# Fitting a nanobody to a putative zinc ribbon protein

A phenylalanine on a short strand is the landmark of this site on the target, a putative zinc ribbon domain-containing protein. The site also takes in a helix and a loop where two prolines flank a tryptophan. The binder is a nanobody. All structures and outcomes here are computed predictions, untested by experiment.

Target sequence: MDNTQMKFCQSCAMPLESEELQGTNADGSRNGDYCHYCFVNGNFAKEETMEEMIESCVPFVSKGNPWPDEETARKSMLELFPQLKRWKK

Starting nanobody: QWQLVESGGGLVQAGGSLRLSCTASGFPFNINLMGWYRQTAGNEREWVAFILIGGVEAYADSVKGRFTISRDNAKNTVYLQMNSLKPEDTAVYYCAALDVDDMIMSWGQGTPVTVSS

Folding the sequences together gives this model.
């Protein structure tokens, strides 16, 4: 009877397992949409394209956590990332 | 709120087959990724297979070639066809789904599968 949930960063899809992993707004409050690597003091930490972000994520998600290999990780992120808040239109 | 309801688990002999089903019911918004995790006694939950709304599928190496994931997008239902089952496949199988409007993944209570030798 355990319906658990996990929220993911809307920039890099990193799981946000605790409030400490959340990004920060300009006023220092937590931003629950992004991880602390992506969003700091109200700004994205790095100017980059979606494709550049996907390539930087590949090594971290392609060893069975969750994707089995790099090709699958890229295909999955190319489908999912355009739906993320940072990368939409 | 919406929830995931798994079904289709049970006891089966090694070499046999089972088909798991999972439906998102209630007020789901925008489900993209659906999939399955499993957990054996005393171990962490491990992923089994995922399928995206656009048709990208991924499988753990331990089930490749034996398990097939599919989905019915109109019914928000995902299926796992499990063939050539082994005792090592014995686990509780959990359905998971990602709502892309808020990027929250949820999973259900699980359906137990036992594969006897």
């Amino acid at each position: 009877m355990d319906n658990t949930q996990m929220k993911f960063c809307q920039s890099c899809a990193m799981p946000l397992e605790s409030e400490e992993l959340q990004g920060t707004n300009a006023d220092g409050s937590r931003n629950g949409d992004y991880c602390h690597y992506c969003f700091v003091n109200g700004n994205f930490a790095k100017e980059e394209t979606m494709e550049e972000m996907i390539e930087s994520c590949v090594p971290f998600v392609s060893k069975g956590n969750p994707w089995p290999d790099e090709e699958t990780a890229r295909k999955s992120m190319l489908e999912l990332f355009p739906q993320l808040k940072r990368w939409k239109k | 709120q919406w929830q995931l309801v798994e079904s289709g688990g049970g006891l089966v002999q090694a070499g046999g087959s089972l088909r798991l089903s999972c439906t998102a019911s209630g007020f789901p918004f925008n489900i993209n990724l659906m999939g399955w995790y499993r957990q054996t006694a005393g171990n962490e939950r491990e992923w089994v297979a995922f399928i995206l709304i656009g048709g990208v599928e991924a499988y753990a190496d331990s089930v490749k070639g034996r398990f097939t994931i599919s989905r019915d997008n109109a019914k928000n239902t995902v299926y796992l066809q499990m063939n050539s089952l082994k005792p090592e496949d014995t686990a509780v199988y959990y359905c998971a789904a990602l709502d892309v409007d808020d990027m929250i993944m949820s999973w259900g209570q699980g359906t137990p599968v036992t594969v006897s030798s």

Numbering is sequential along each chain and follows no antibody scheme. At the start, binder residues M103 and M105 in CDR3, with framework W107, pair backbone to backbone with target F8, M6 and T4. CDR1 and CDR2 meet the target's W67 loop and its helix around E79 and L80.

## Step 1

The mutations are E to R at position 57 in CDR2 and D to N at position 102 in CDR3. E57 only grazes target T72, and D102 brushes target K7 and Q10. If you make both, predicted binding goes down.

No reliable pose emerges. Removing negative charge near target K7 may hurt, but such faint contacts explain little. The starting design remains the current lead.

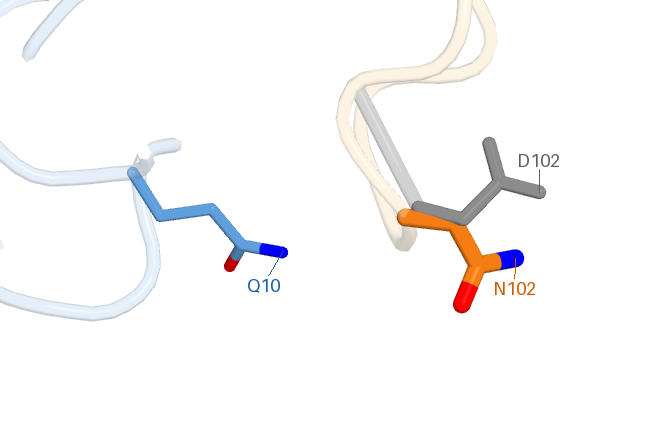
D to N at position 102 beside target Q10, with the old side chain gray, the new one orange and the target blue. Only one of the repeated predictions is pictured each time, with dashes for its possible hydrogen bonds; some don't hold up in repeat predictions, and the text doesn't count them.

## Step 2

E to K at position 57 replaces the glutamate that skims target T72. With the binder modified this way, its predicted affinity holds steady.

K57 only brushes target W67 and T72, so this position probably lies too far out for its charge to matter much. The mutation is not kept.

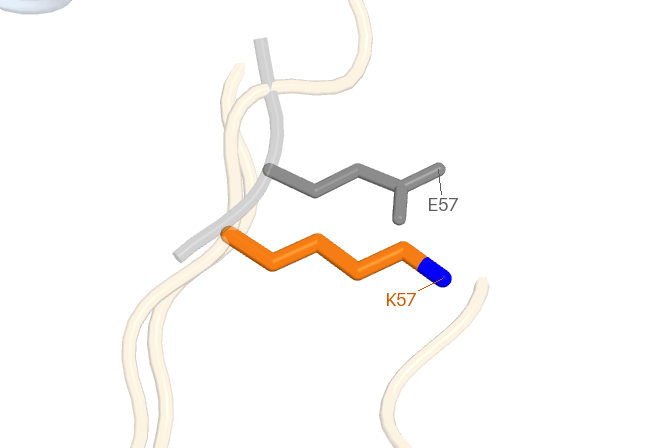
E to K at position 57, with no target residue near enough to draw.

## Step 3

E to H at position 57 comes with M to A at position 105. E57 is peripheral, while M105 pairs with the backbone of target M6 and rests against F8. If both are made, binding is likely to be far poorer.

The binder cannot be placed with confidence, and the pair is dropped. Alanine is probably too short to cover target F8, though the two mutations are not separated.

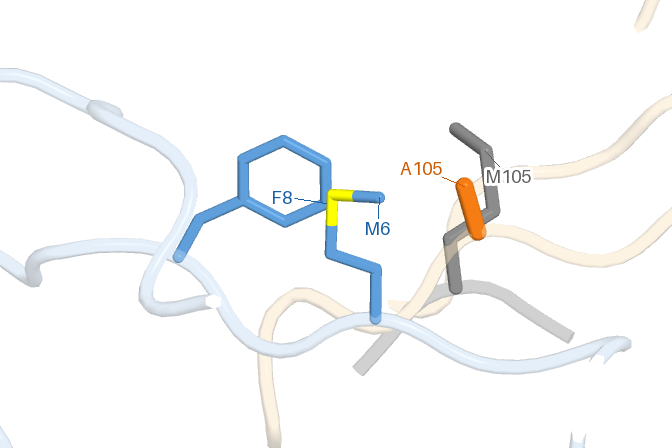
M to A at position 105, with target M6 and F8.

## Step 4

S to T at position 106 alters a CDR3 serine that hydrogen-bonds to target Q5. As a result, predicted affinity increases.

T106 now packs against Q5. Threonine adds a methyl group and favors an extended backbone, either of which may suit a segment running alongside a target strand. This design becomes the current lead.

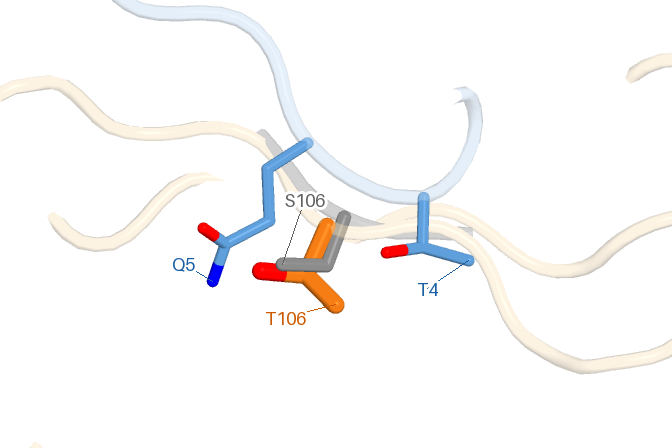
S to T at position 106, with target T4 and Q5.

## Step 5

This step makes A to N at position 58 and M to S at position 105. A58 in CDR2 sits against target W67 and P68, and M105 against target F8. If you make these mutations, modelled binding goes down sharply.

There is no dependable pose, and neither is kept. Both put polar groups against nonpolar rings, so either could be responsible.

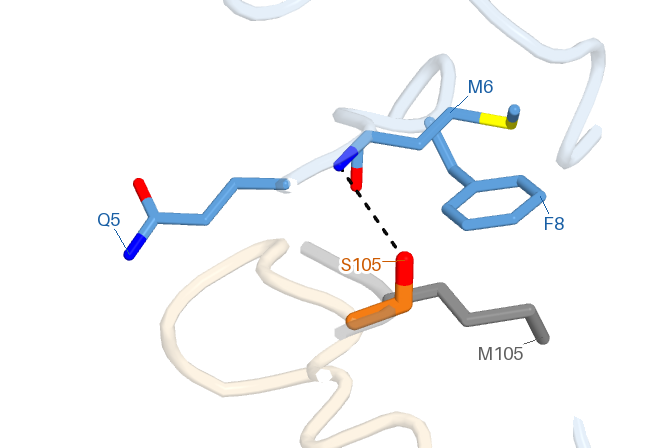
M to S at position 105, with target Q5, M6 and F8.

## Step 6

V56 in CDR2 leans on target K75, and L98 in CDR3 touches target L80 in the current lead. The binder is modified through V to S at position 56 and L to I at position 98, and its predicted affinity falls steeply.

The pose becomes uncertain. Serine offers less nonpolar surface and isoleucine branches nearer the backbone, and either might loosen the fit to the helix. The current lead stands.

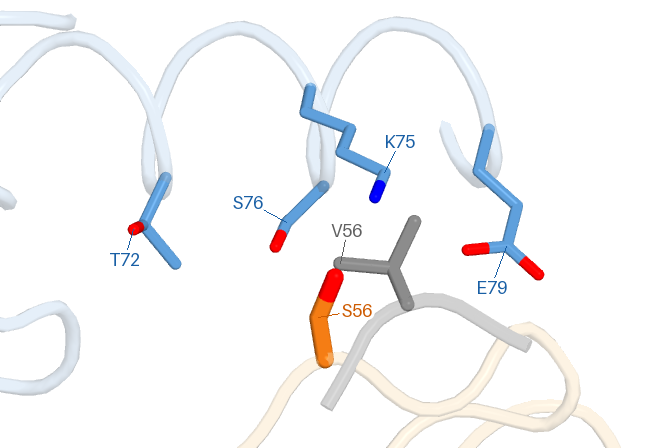
V to S at position 56, with target T72, K75, S76 and E79.

## Step 7

L to F at position 98 changes only the leucine beside target L80. If it is made, binding is likely to be much poorer.

No convincing complex forms, and leucine stays. Phenylalanine is also hydrophobic, so the trouble is probably shape: a rigid ring may not fit the space near target F8 and L80.

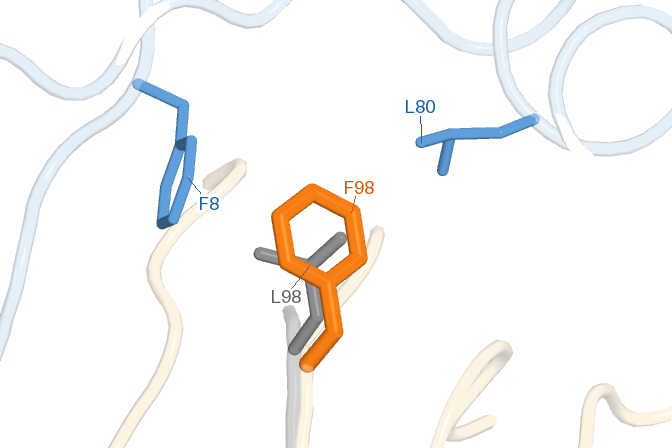
L to F at position 98, with target F8 and L80.

## Step 8

M to E at position 103 is paired with T to Q at position 106. M103 bonds to the backbone of target F8 and nestles among F8, Q10 and L84, while T106 touches target Q5. As a result of the pair, computed affinity decreases greatly.

The placement is unreliable. Burying a charge beside F8 and L84 is a plausible cost, though losing threonine may contribute. Both mutations are discarded.

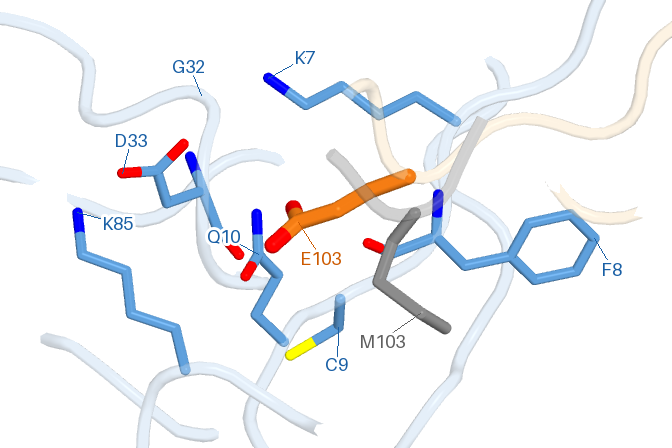
M to E at position 103, laid onto the earlier design's pose, with target residues including K7, F8, C9 and Q10.

## Step 9

CDR2 receives G to K at position 54 and Y to F at position 59. The G54 backbone hydrogen-bonds to target E79, and Y59 hardly reaches target P68. If you make both, predicted binding goes up.

K54 keeps the backbone bond and also lies against E79, while F59 has no lasting target contact. Added packing and opposite charges make lysine the likelier contributor, but its effect is not isolated. Both mutations enter the current lead.

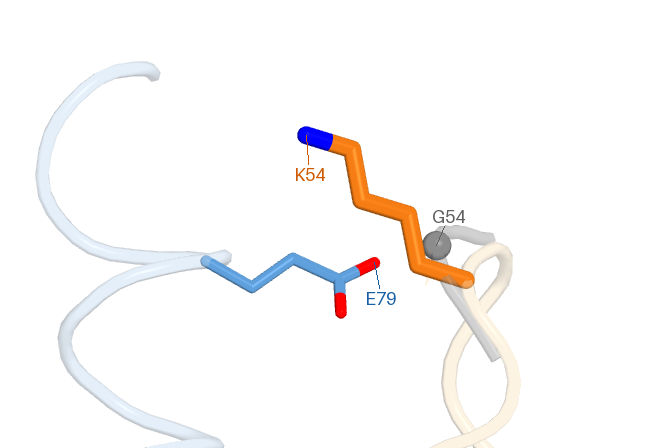
G to K at position 54, with target E79.

## Step 10

L33 in CDR1 touches target W67, and A58 touches target W67 and P68. Through L to I at position 33 and A to V at position 58, the binder's expected affinity falls a long way.

I33 makes no steady contact, while V58 keeps the loop contacts and adds target T72. Binder N32 and L52 lose target L80, and binder F50 loses target P66. The branched replacements may shift this whole face of the nanobody. Neither is kept.

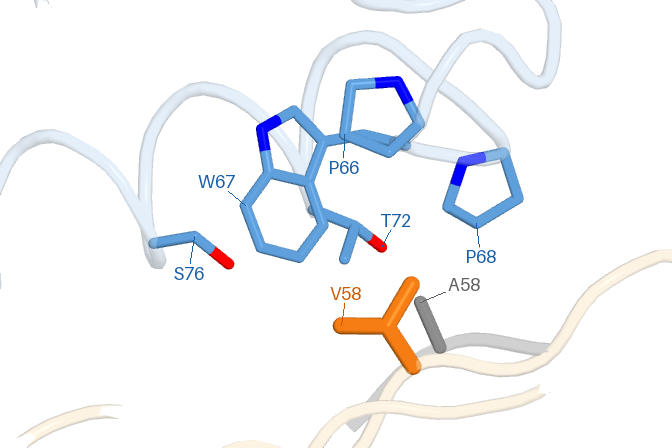
A to V at position 58, with target P66, W67, P68, T72 and S76.

## Step 11

The mutations are D to Y at position 102 and I to R at position 104. D102 skims target K7 and Q10, and I104 lies across target Q5 and K7. If both are made, binding is likely to be far poorer.

No trustworthy pose results. Arginine may be repelled by K7, or tyrosine may crowd the loop. The current lead is unchanged.

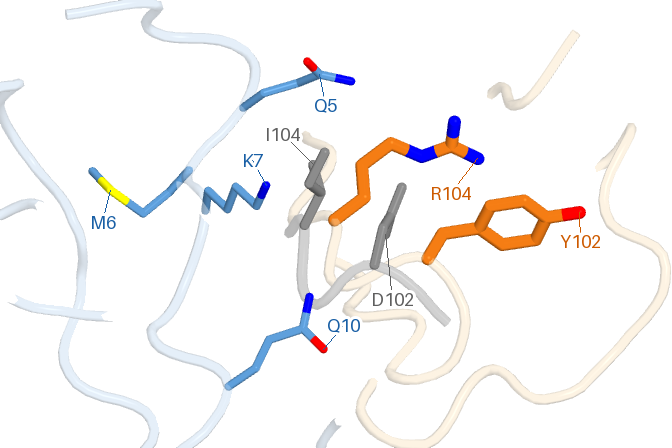
I to R at position 104 and D to Y at position 102, laid onto the earlier design's pose, with target Q5, M6, K7 and Q10.

## Step 12

The same residues beside target K7 now change by D to T at position 102 and I to T at position 104. As a result, predicted affinity decreases.

T102 remains marginal, and T104 keeps target Q5 but loses K7, although binder L98 gains target F8. Threonine may be too small to span the strand's side chains as I104 does. The pair is set aside.

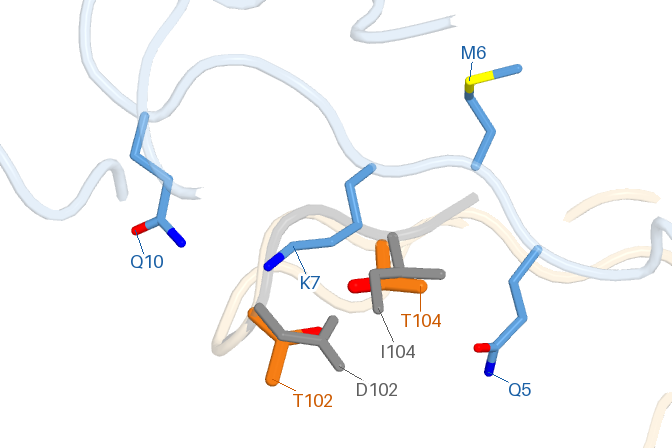
I to T at position 104 and D to T at position 102, with target Q5, M6, K7 and Q10.

## Step 13

N to H at position 32 replaces a CDR1 residue that hydrogen-bonds to target E79 and touches L80. If you make this mutation, modelled binding goes down.

H32 touches both but bonds to target Q83 instead. Binder L52 loses target L80, and framework R45 loses its bond to the backbone of target N3. The larger ring seems to unsettle more than its new bond repays, so asparagine stays.

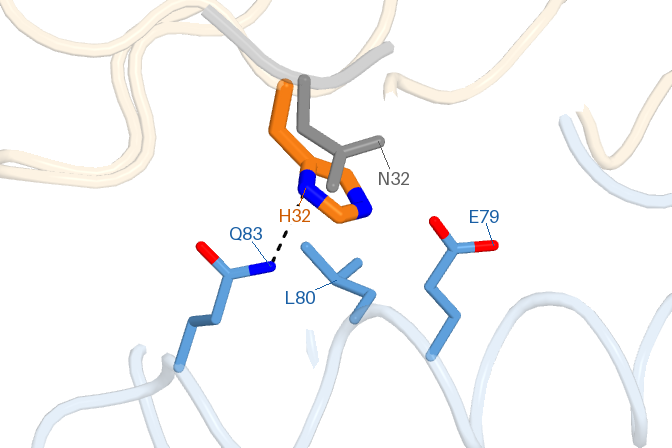
N to H at position 32, with target E79, L80 and Q83.

## Step 14

I to Q at position 104 changes only the residue lying across target Q5 and K7. With this modification, predicted affinity falls sharply.

Q104 retains both contacts and adds a hydrogen bond to Q5, while binder R45 loses its bond to target N3. The contacts alone do not explain so large a drop. Isoleucine's nonpolar bulk and preference for strands may be what matters, and it is retained.

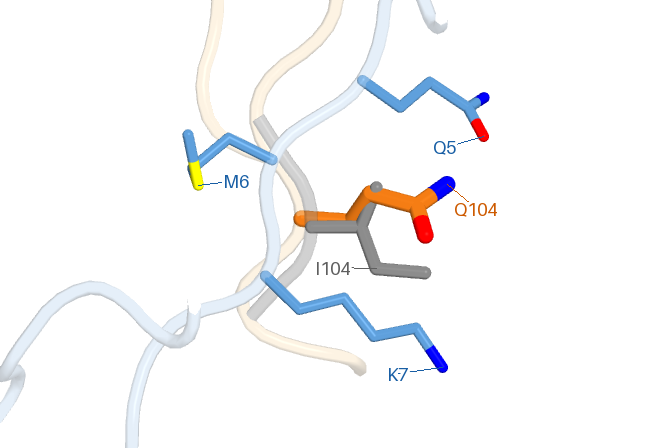
I to Q at position 104, with target Q5, M6 and K7.

## Step 15

L to I at position 33 now comes alone, at the leucine touching target W67. If it is made, binding is likely to be poorer.

I33 scarcely reaches W67. Binder L52, L98 and M103 gain target W67, F8 and A13 respectively, but binder N32 and L52 lose target L80, and R45 loses target N3. The altered branching may tilt the binder away from L80. The milder loss suggests that valine at 58 adds harm in step 10. Leucine stays.

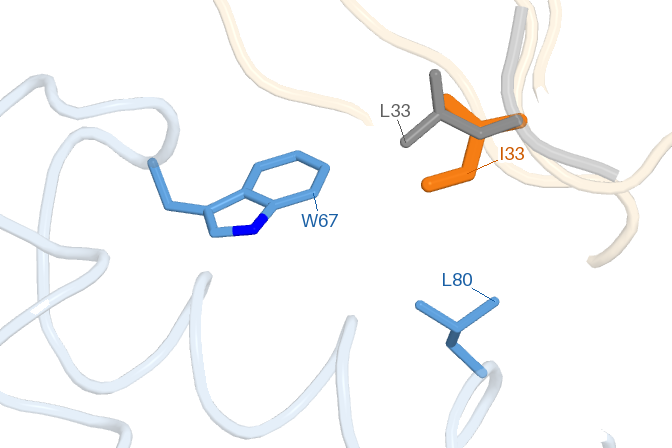
L to I at position 33, with target W67 and L80.

## Step 16

M to R at position 105 replaces the methionine that pairs with target M6 and covers F8. As a result, computed affinity decreases greatly.

No credible pose is found, and the mutation is dropped. Arginine has length but carries a charge. Together with the alanine and serine variants, this suggests a need for both reach and nonpolar character.

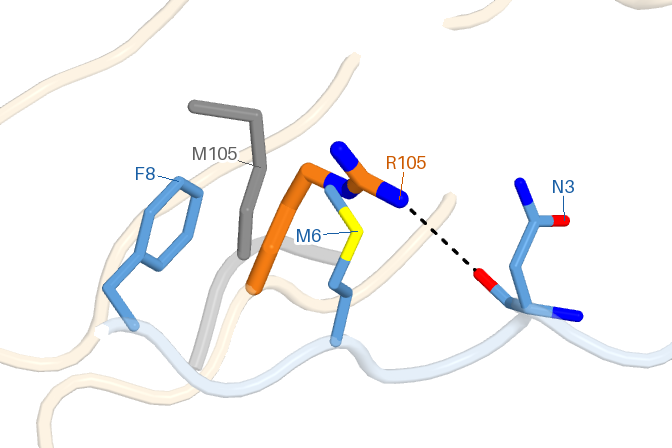
M to R at position 105, with target N3, M6 and F8.

## Step 17

I to L at position 104 accompanies T to S at position 106. Both old residues touch target Q5, and I104 also touches K7. If you make the pair, predicted binding goes down.

L104 keeps the same partners, while S106 trades packing on Q5 for a hydrogen bond. Undoing step 4 could account for the loss, so leucine's own effect is unclear. The current lead stands.

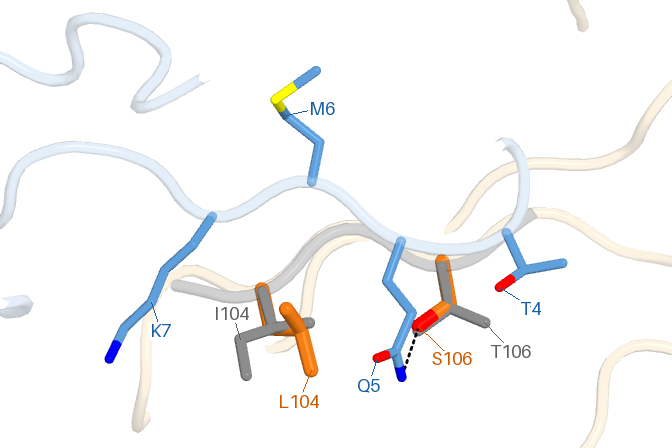
I to L at position 104 and T to S at position 106, with target T4, Q5, M6 and K7.

## Step 18

In CDR2, I53 bonds through its backbone to target E79, and V56 rests on target K75. The binder is modified through I to K at position 53 and V to I at position 56, and its predicted affinity rises.

K53 preserves the backbone bond, and I56 reaches target S76 as well as K75. More positive charge near E79, fuller packing on the helix, or both may help. The pair joins the current lead.

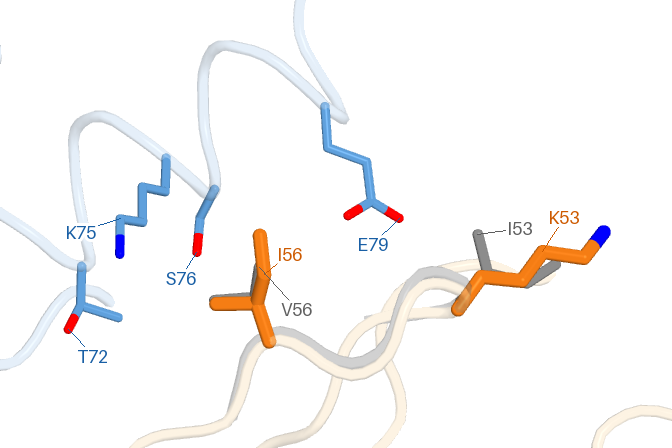
V to I at position 56 and I to K at position 53, with target T72, K75, S76 and E79.

## Step 19

CDR3 receives V to L at position 100 and T to S at position 106. V100 touches target Q83, and T106 now both packs against and hydrogen-bonds to target Q5. If both are made, binding is likely to be comparable.

L100 adds target L80, while S106 keeps only the hydrogen bond. A gain at one position may offset a loss at the other. Neither is carried forward.

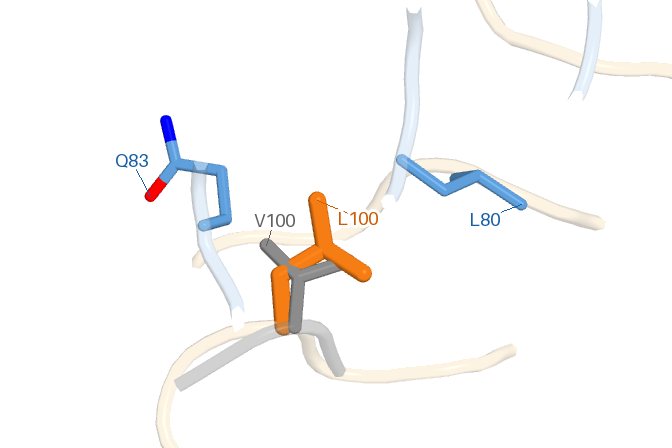
V to L at position 100, with target L80 and Q83.

## The resulting design

The best design comes from step 18 and carries K53, K54, I56, F59 and T106. It is predicted to bind far better than the start, with moderate confidence in the modelled interface.

Final sequence: QWQLVESGGGLVQAGGSLRLSCTASGFPFNINLMGWYRQTAGNEREWVAFILKKGIEAFADSVKGRFTISRDNAKNTVYLQMNSLKPEDTAVYYCAALDVDDMIMTWGQGTPVTVSS

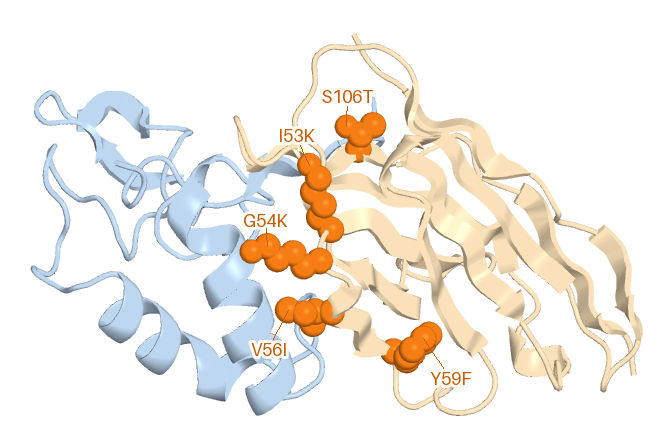
The whole final complex, with the target pale blue, the binder pale orange and side chains that differ from the start as orange spheres.

## What this target wants

The predictions favor a binder that pairs its backbone with target T4, M6 and F8 through positions 107, 105 and 103. They prefer methionines at 103 and 105 and leucine at 98 around target F8, with isoleucine at 104 across Q5 and K7, and threonine at 106 against Q5.

On the helix, they favor binder N32 and L52 against target L80, and backbone bonds from positions 53 and 54 to target E79. Lysines at those two positions and isoleucine at 56 accompany predicted gains, though each comes with a second mutation. Near the target loop, F50 holds P66. Leucine at 33 and a small residue at 58 also appear preferable, although neither is among the final design's steady contacts.

The predictions argue most clearly against arginine at 105, glutamine at 104, phenylalanine at 98, histidine at 32 and isoleucine at 33. Overall, they favor keeping well-fitted nonpolar side chains along the target strand over exchanging them for charge or an extra hydrogen bond.